A minibinder against Spiroplasma ScpB

The target is ScpB from an unclassified Spiroplasma, a subunit of the SMC-Scp complex that helps organize bacterial chromosomes. Its site is a largely hydrophobic patch of helices, bordered by loops that offer backbone groups for hydrogen bonding and by a proline-rich stretch.

Target sequence: MKKVNNYALMEGLLFIAGEEGISNQKIAKKLNLSLNLVNEMLITFQQQLEADESRGIALMNNNNVFKFMTKQEHFNIYESLVIEQTSKLSTAALETLAIIAYKGPIVKSEIESIRGVSSDFMVAKLKARELIVESGRSDAPGRPILYGVSQYFLDYFNLSSLDKLPPLPESFFDKDEDTNLFIN

Starting binder, 70 residues: SRIAFNPPLEKLEEELKSGKYDMFFIDDFEAYEKGTFEKYIELLKKYGYETVSDKEHGAIIAYDPEKIKQ

All structures and binding outcomes here are computed, and none has been checked by experiment. The binder meets the site with its β-strands and neighbouring loops. Each candidate is made from the best design so far and compared with it.

The first candidate carries N6F. In a binder loop, N6 hydrogen-bonds to the backbone of target L89 and rests against L94. Predicted affinity falls sharply. The mutant cannot be placed reliably on the target, so its contacts are unknown. Phenylalanine has no polar side-chain group to replace the amide, which is a plausible cause, and N6 stays.

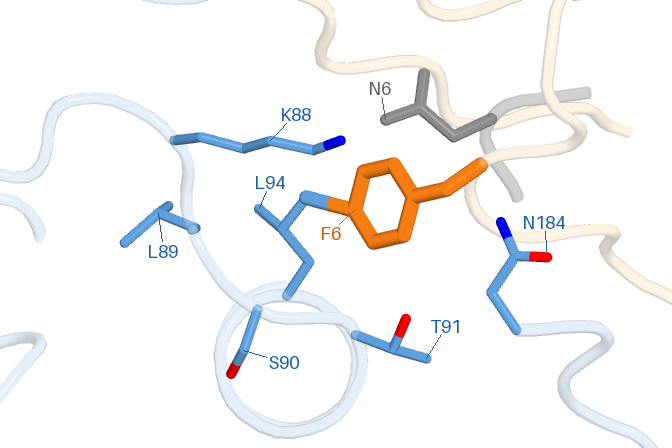
N6F near target K88, L89, T91 and L94, with the old side chain in gray, the new one in orange and target residues in blue. Here and below, any dashes link polar atoms that lie close in one sampled model; the discussion ignores those that don't recur across predictions.

D54N alters the binder's third strand, where the aspartate only grazes target residues D155 to N158. This candidate comes out ahead in the prediction and becomes the best design so far. N54 hydrogen-bonds to the backbone of target D155 and lies against N158. An amide can donate a hydrogen bond where a carboxylate cannot, and removing a negative charge near D155 may also help.

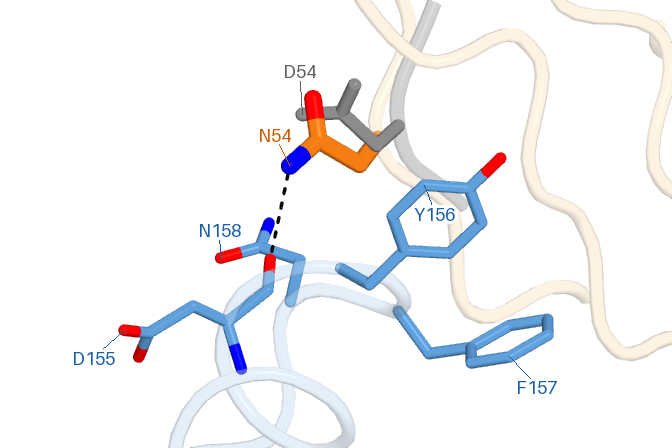
D54N beside target D155, Y156, F157 and N158.

K67H replaces a binder loop lysine that has no lasting contact with ScpB. Predicted affinity is about the same, and the mutation is dropped. The histidine finds no partner either, and a contact between binder I3 and target L168 disappears at no evident cost.

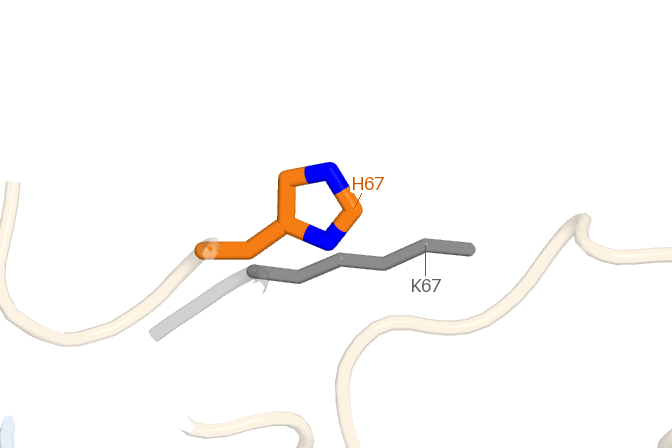
K67H, with no target residue close enough to be drawn.

N6Y puts tyrosine in place of the binder asparagine that meets the target's L89 backbone and L94. Predicted affinity is lower, so the asparagine is retained. The binder shifts, and Y6 instead touches and hydrogen-bonds to target K88. Both aromatic replacements suggest that this position suits a small polar side chain able to reach the target backbone.

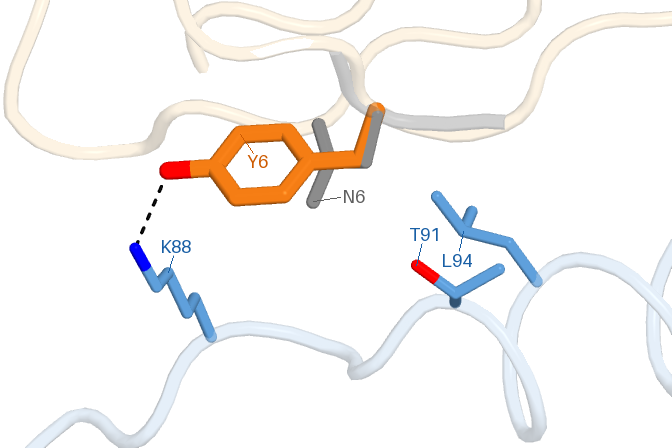
N6Y with target K88, T91 and L94, the old binder superimposed on the new pose.

In the binder's first strand, R2L removes an arginine that just brushes target F172. The prediction hardly moves, and R2 stays. The leucine reaches I183 near the end of the target chain, a contact that seems to add little.

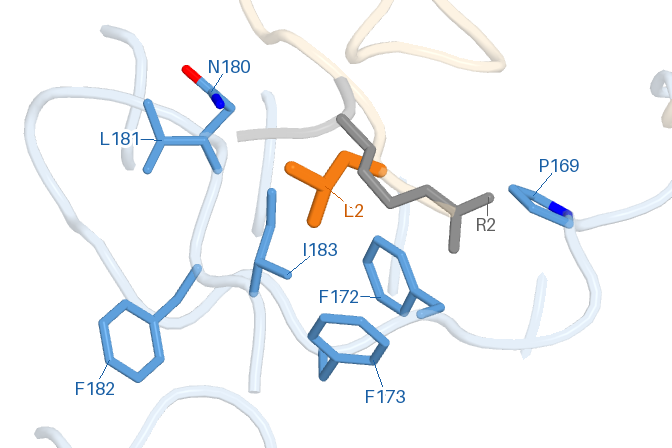
R2L near target P169, F172, F173 and I183.

N54L exchanges the binder amide that bonds to the backbone of target D155 and touches N158 for a hydrocarbon of similar size. The candidate comes out far behind in the prediction and is discarded. L54 still touches N158, but the hydrogen bond is gone. The earlier gain therefore probably owes more to that bond than to the mere removal of charge.

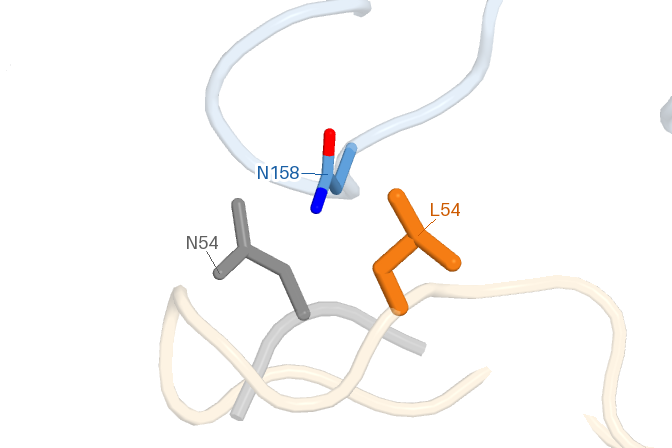
N54L beside target N158, the old binder overlaid on the new pose.

H57F changes a binder loop residue that leans on target Y156. Predicted affinity holds roughly steady, and H57 remains. The phenylalanine touches both Y152 and Y156 of the target, while binder D27 picks up a contact with target K88. Added contacts do not necessarily improve a design.

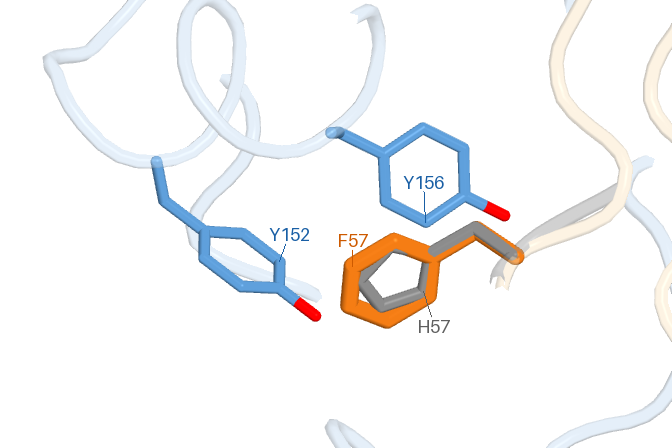
H57F with target Y152 and Y156, the old binder superimposed on the new pose.

F25W enlarges a ring on the binder's second strand that sits against target A98 and Y102. Predicted affinity rises, and the best design so far is now D54N+F25W. The tryptophan keeps both contacts and extends to target L97, F153, F157 and L165. Its broad indole ring appears to fill a hydrophobic hollow that phenylalanine only partly occupies.

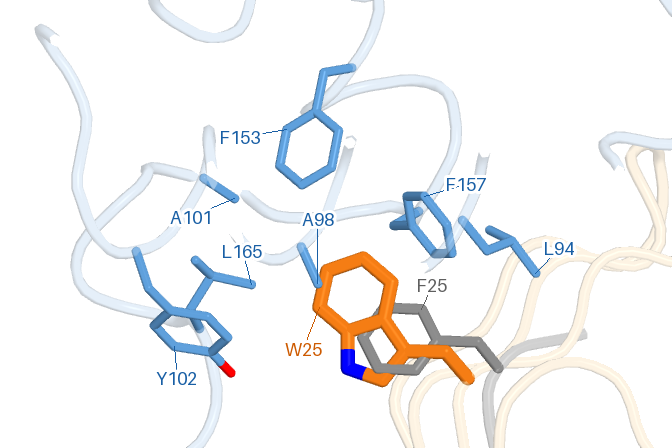
F25W among target A98, Y102, F153, F157 and L165.

V52L lengthens a side chain on the binder's third strand that touches target L159. There is no appreciable change in predicted affinity, so valine is kept. Leucine holds on to L159 and adds target P166, and either aliphatic residue seems adequate here.

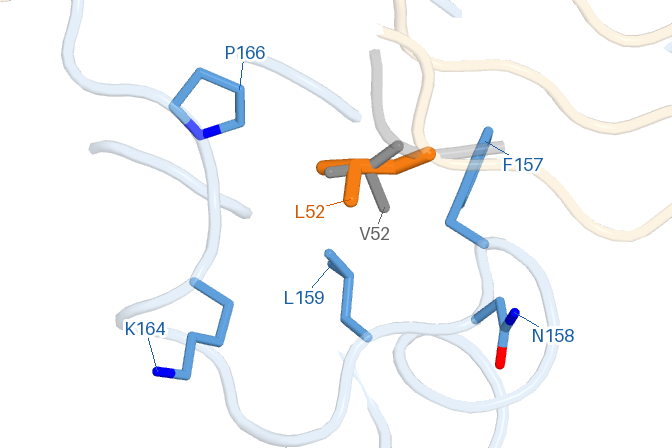
V52L near target F157, L159 and P166.

W25V puts a small branched residue where the binder's tryptophan contacts target L97, A98, Y102, F153, F157 and L165. A large decrease in predicted affinity follows, and W25 is retained. Valine reaches only target L94 and F157, presumably leaving much of the hollow empty. New contacts from binder M23 to target L168 and binder F29 to target K88 do not make up the loss.

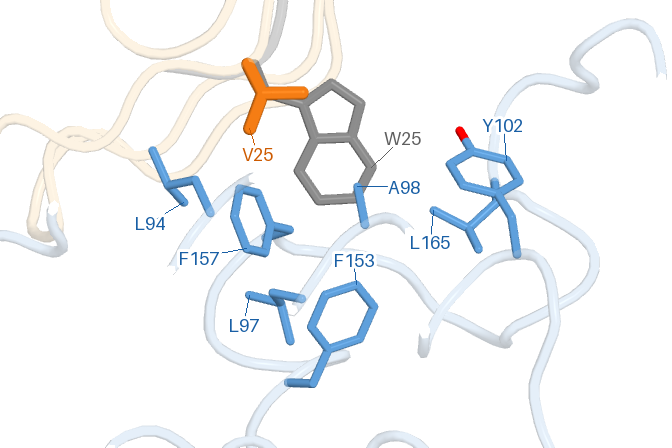
W25V among target L94, L97, A98, Y102, F153, F157 and L165.

On the binder's fourth strand, I61T replaces an isoleucine lying against target F157 and P166. The candidate comes out behind in the prediction and is set aside. Threonine keeps F157 but loses P166, and peripheral contacts rearrange, with binder I68 now touching that proline. A shorter, more polar side chain is probably a poorer match for this nonpolar surface.

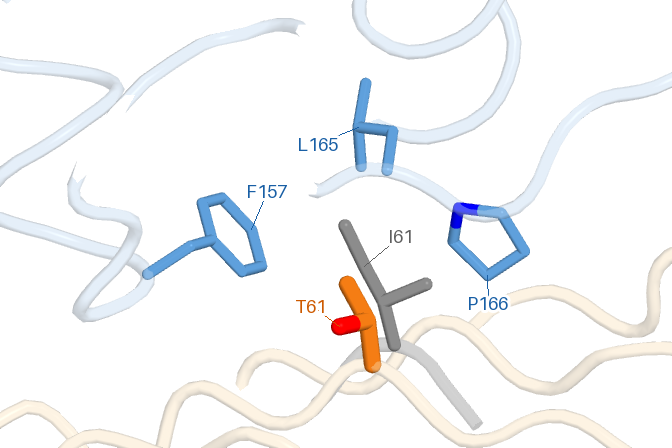
I61T with target F157, L165 and P166.

Y63W, on the same strand, changes a tyrosine that rests on target P166. Predicted affinity increases, making D54N+F25W+Y63W the best design so far. W63 has the same partner, and binder S1 gains a contact with target P169. Proline rings stack well on aromatic faces, so the larger indole may cover P166 better, though the contacts alone do not establish the reason.

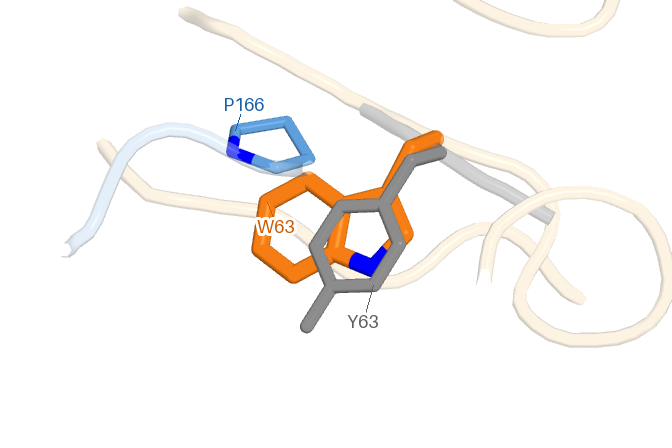
Y63W beside target P166.

D27K reverses a charge on the binder's second strand. At this stage the aspartate forms a salt bridge with target R129, hydrogen-bonds to Y156 and the L89 backbone, and nestles against L89, L94 and Y156. Predicted affinity decreases, and D27 stays. Lysine keeps the packing, touches target K88 and bonds to the S87 backbone, but gives up the salt bridge and both original hydrogen bonds. Those losses, with a positive charge placed near R129, are the likely cause.

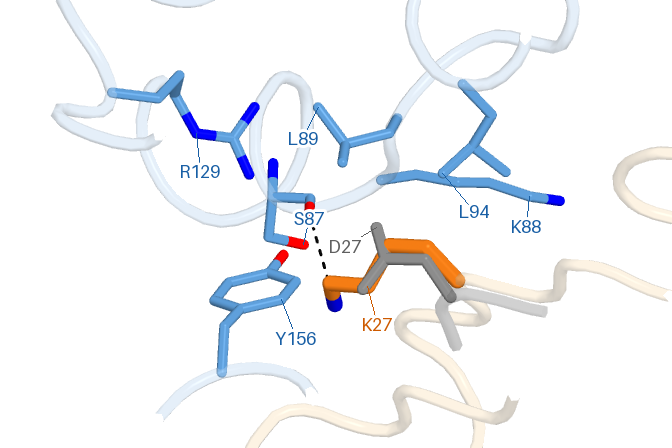
D27K among target S87, K88, L89, L94, R129 and Y156.

N54E introduces a longer, acidic side chain where the binder's asparagine bonds to the backbone of target D155. Predicted affinity is much lower, and the mutation is rejected. Glutamate makes no persistent contact. The backbone hydrogen bond from binder S53 to target N158 is also lost, although binder K55 forms one instead. Like aspartate and leucine, glutamate lacks a side-chain donor, which may explain why all three trail asparagine.

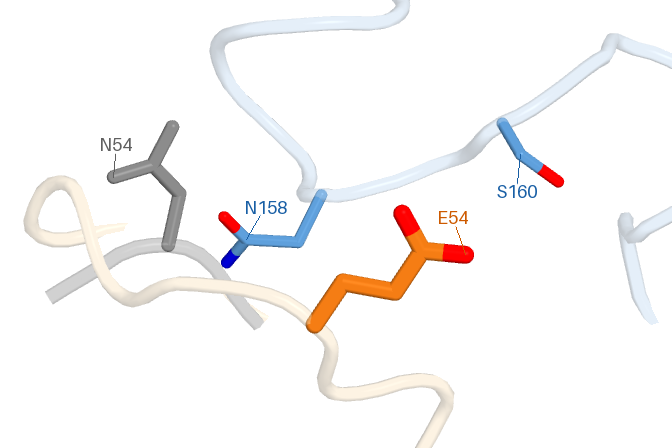
N54E near target N158 and S160, the old binder overlaid on the new pose.

P8S changes a binder loop proline with no stable partner on the target. The candidate comes out about level in the prediction and is not carried forward. Serine does not engage the target either. A few contacts lapse elsewhere, including that of binder W25 with target Y102, without a clear penalty.

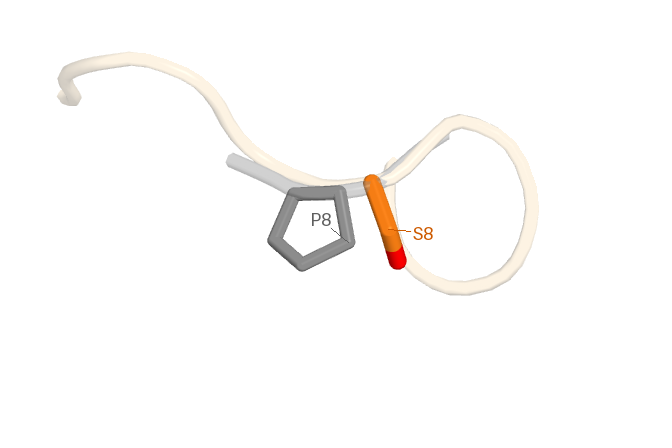
P8S, with no target residue near enough to be shown.

I68L swaps isomers in a binder loop that touches target P167 and P169. Predicted affinity is essentially unchanged, and isoleucine remains. Leucine moves over to target P166, suggesting that this edge of the interface accepts more than one way of covering the prolines.

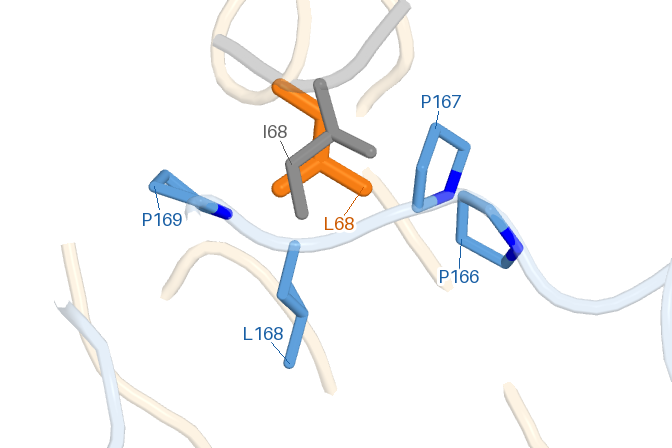
I68L alongside target P166, P167, L168 and P169.

D27E adds a methylene to the binder acid that pairs with target R129, bonds to Y156 and the L89 backbone, and touches L94. Predicted affinity stays much the same, so aspartate is kept. Glutamate reproduces all these interactions. Together with the lysine result, this suggests that the carboxylate matters more than the exact length of the side chain.

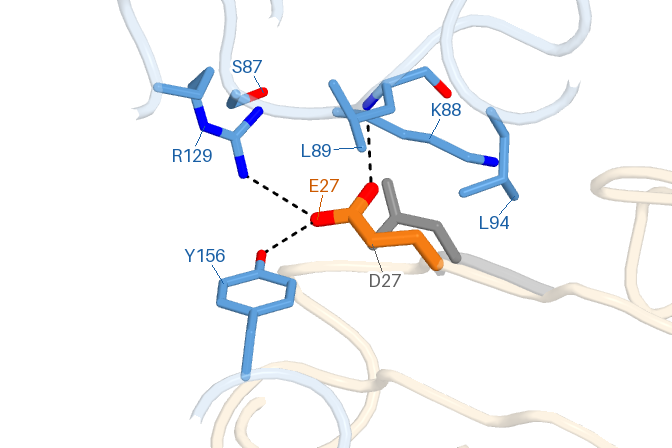
D27E among target L89, L94, R129 and Y156.

The best design overall is D54N+F25W+Y63W. Its predicted affinity is far higher than that of the starting binder, and its interface is modelled with confidence.

Final sequence: SRIAFNPPLEKLEEELKSGKYDMFWIDDFEAYEKGTFEKYIELLKKYGYETVSNKEHGAIIAWDPEKIKQ

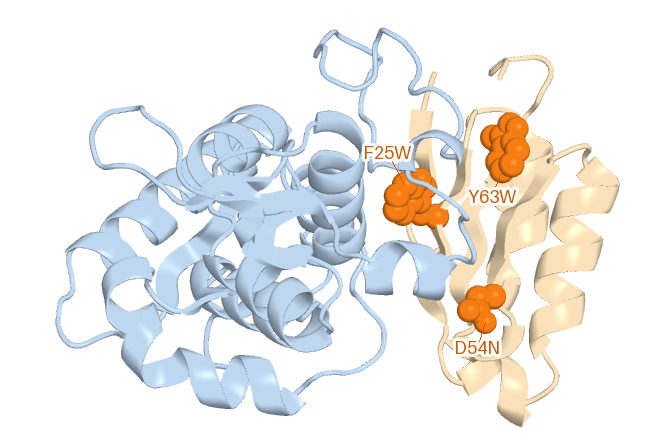
The final complex, with the target in pale blue, the binder in pale orange and the side chains changed by D54N+F25W+Y63W as orange spheres.

Against ScpB, the predictions favor a well-filled hydrophobic centre. Binder position 25 does best with tryptophan, which spans target L97, A98, Y102, F153, F157 and L165. Beside it, isoleucine at binder position 61 covers target F157 and P166, and tryptophan is preferred to tyrosine at position 63, also over P166. Binder F5 and A59 add nonpolar contacts in the model, though their importance is untested.

Around that centre, the predictions favor specific polar groups on the binder: asparagine at 6 for the backbone of target L89, asparagine at 54 for the backbone of target D155, and either acid at 27 for target R129, Y156 and the L89 backbone. The substitutions tried at binder positions 2, 8, 52, 57, 67 and 68 make little difference. The changes to avoid, as predicted, are aromatic rings at 6, leucine or an acid at 54, a positive charge at 27, a small side chain at 25 and a small polar one at 61.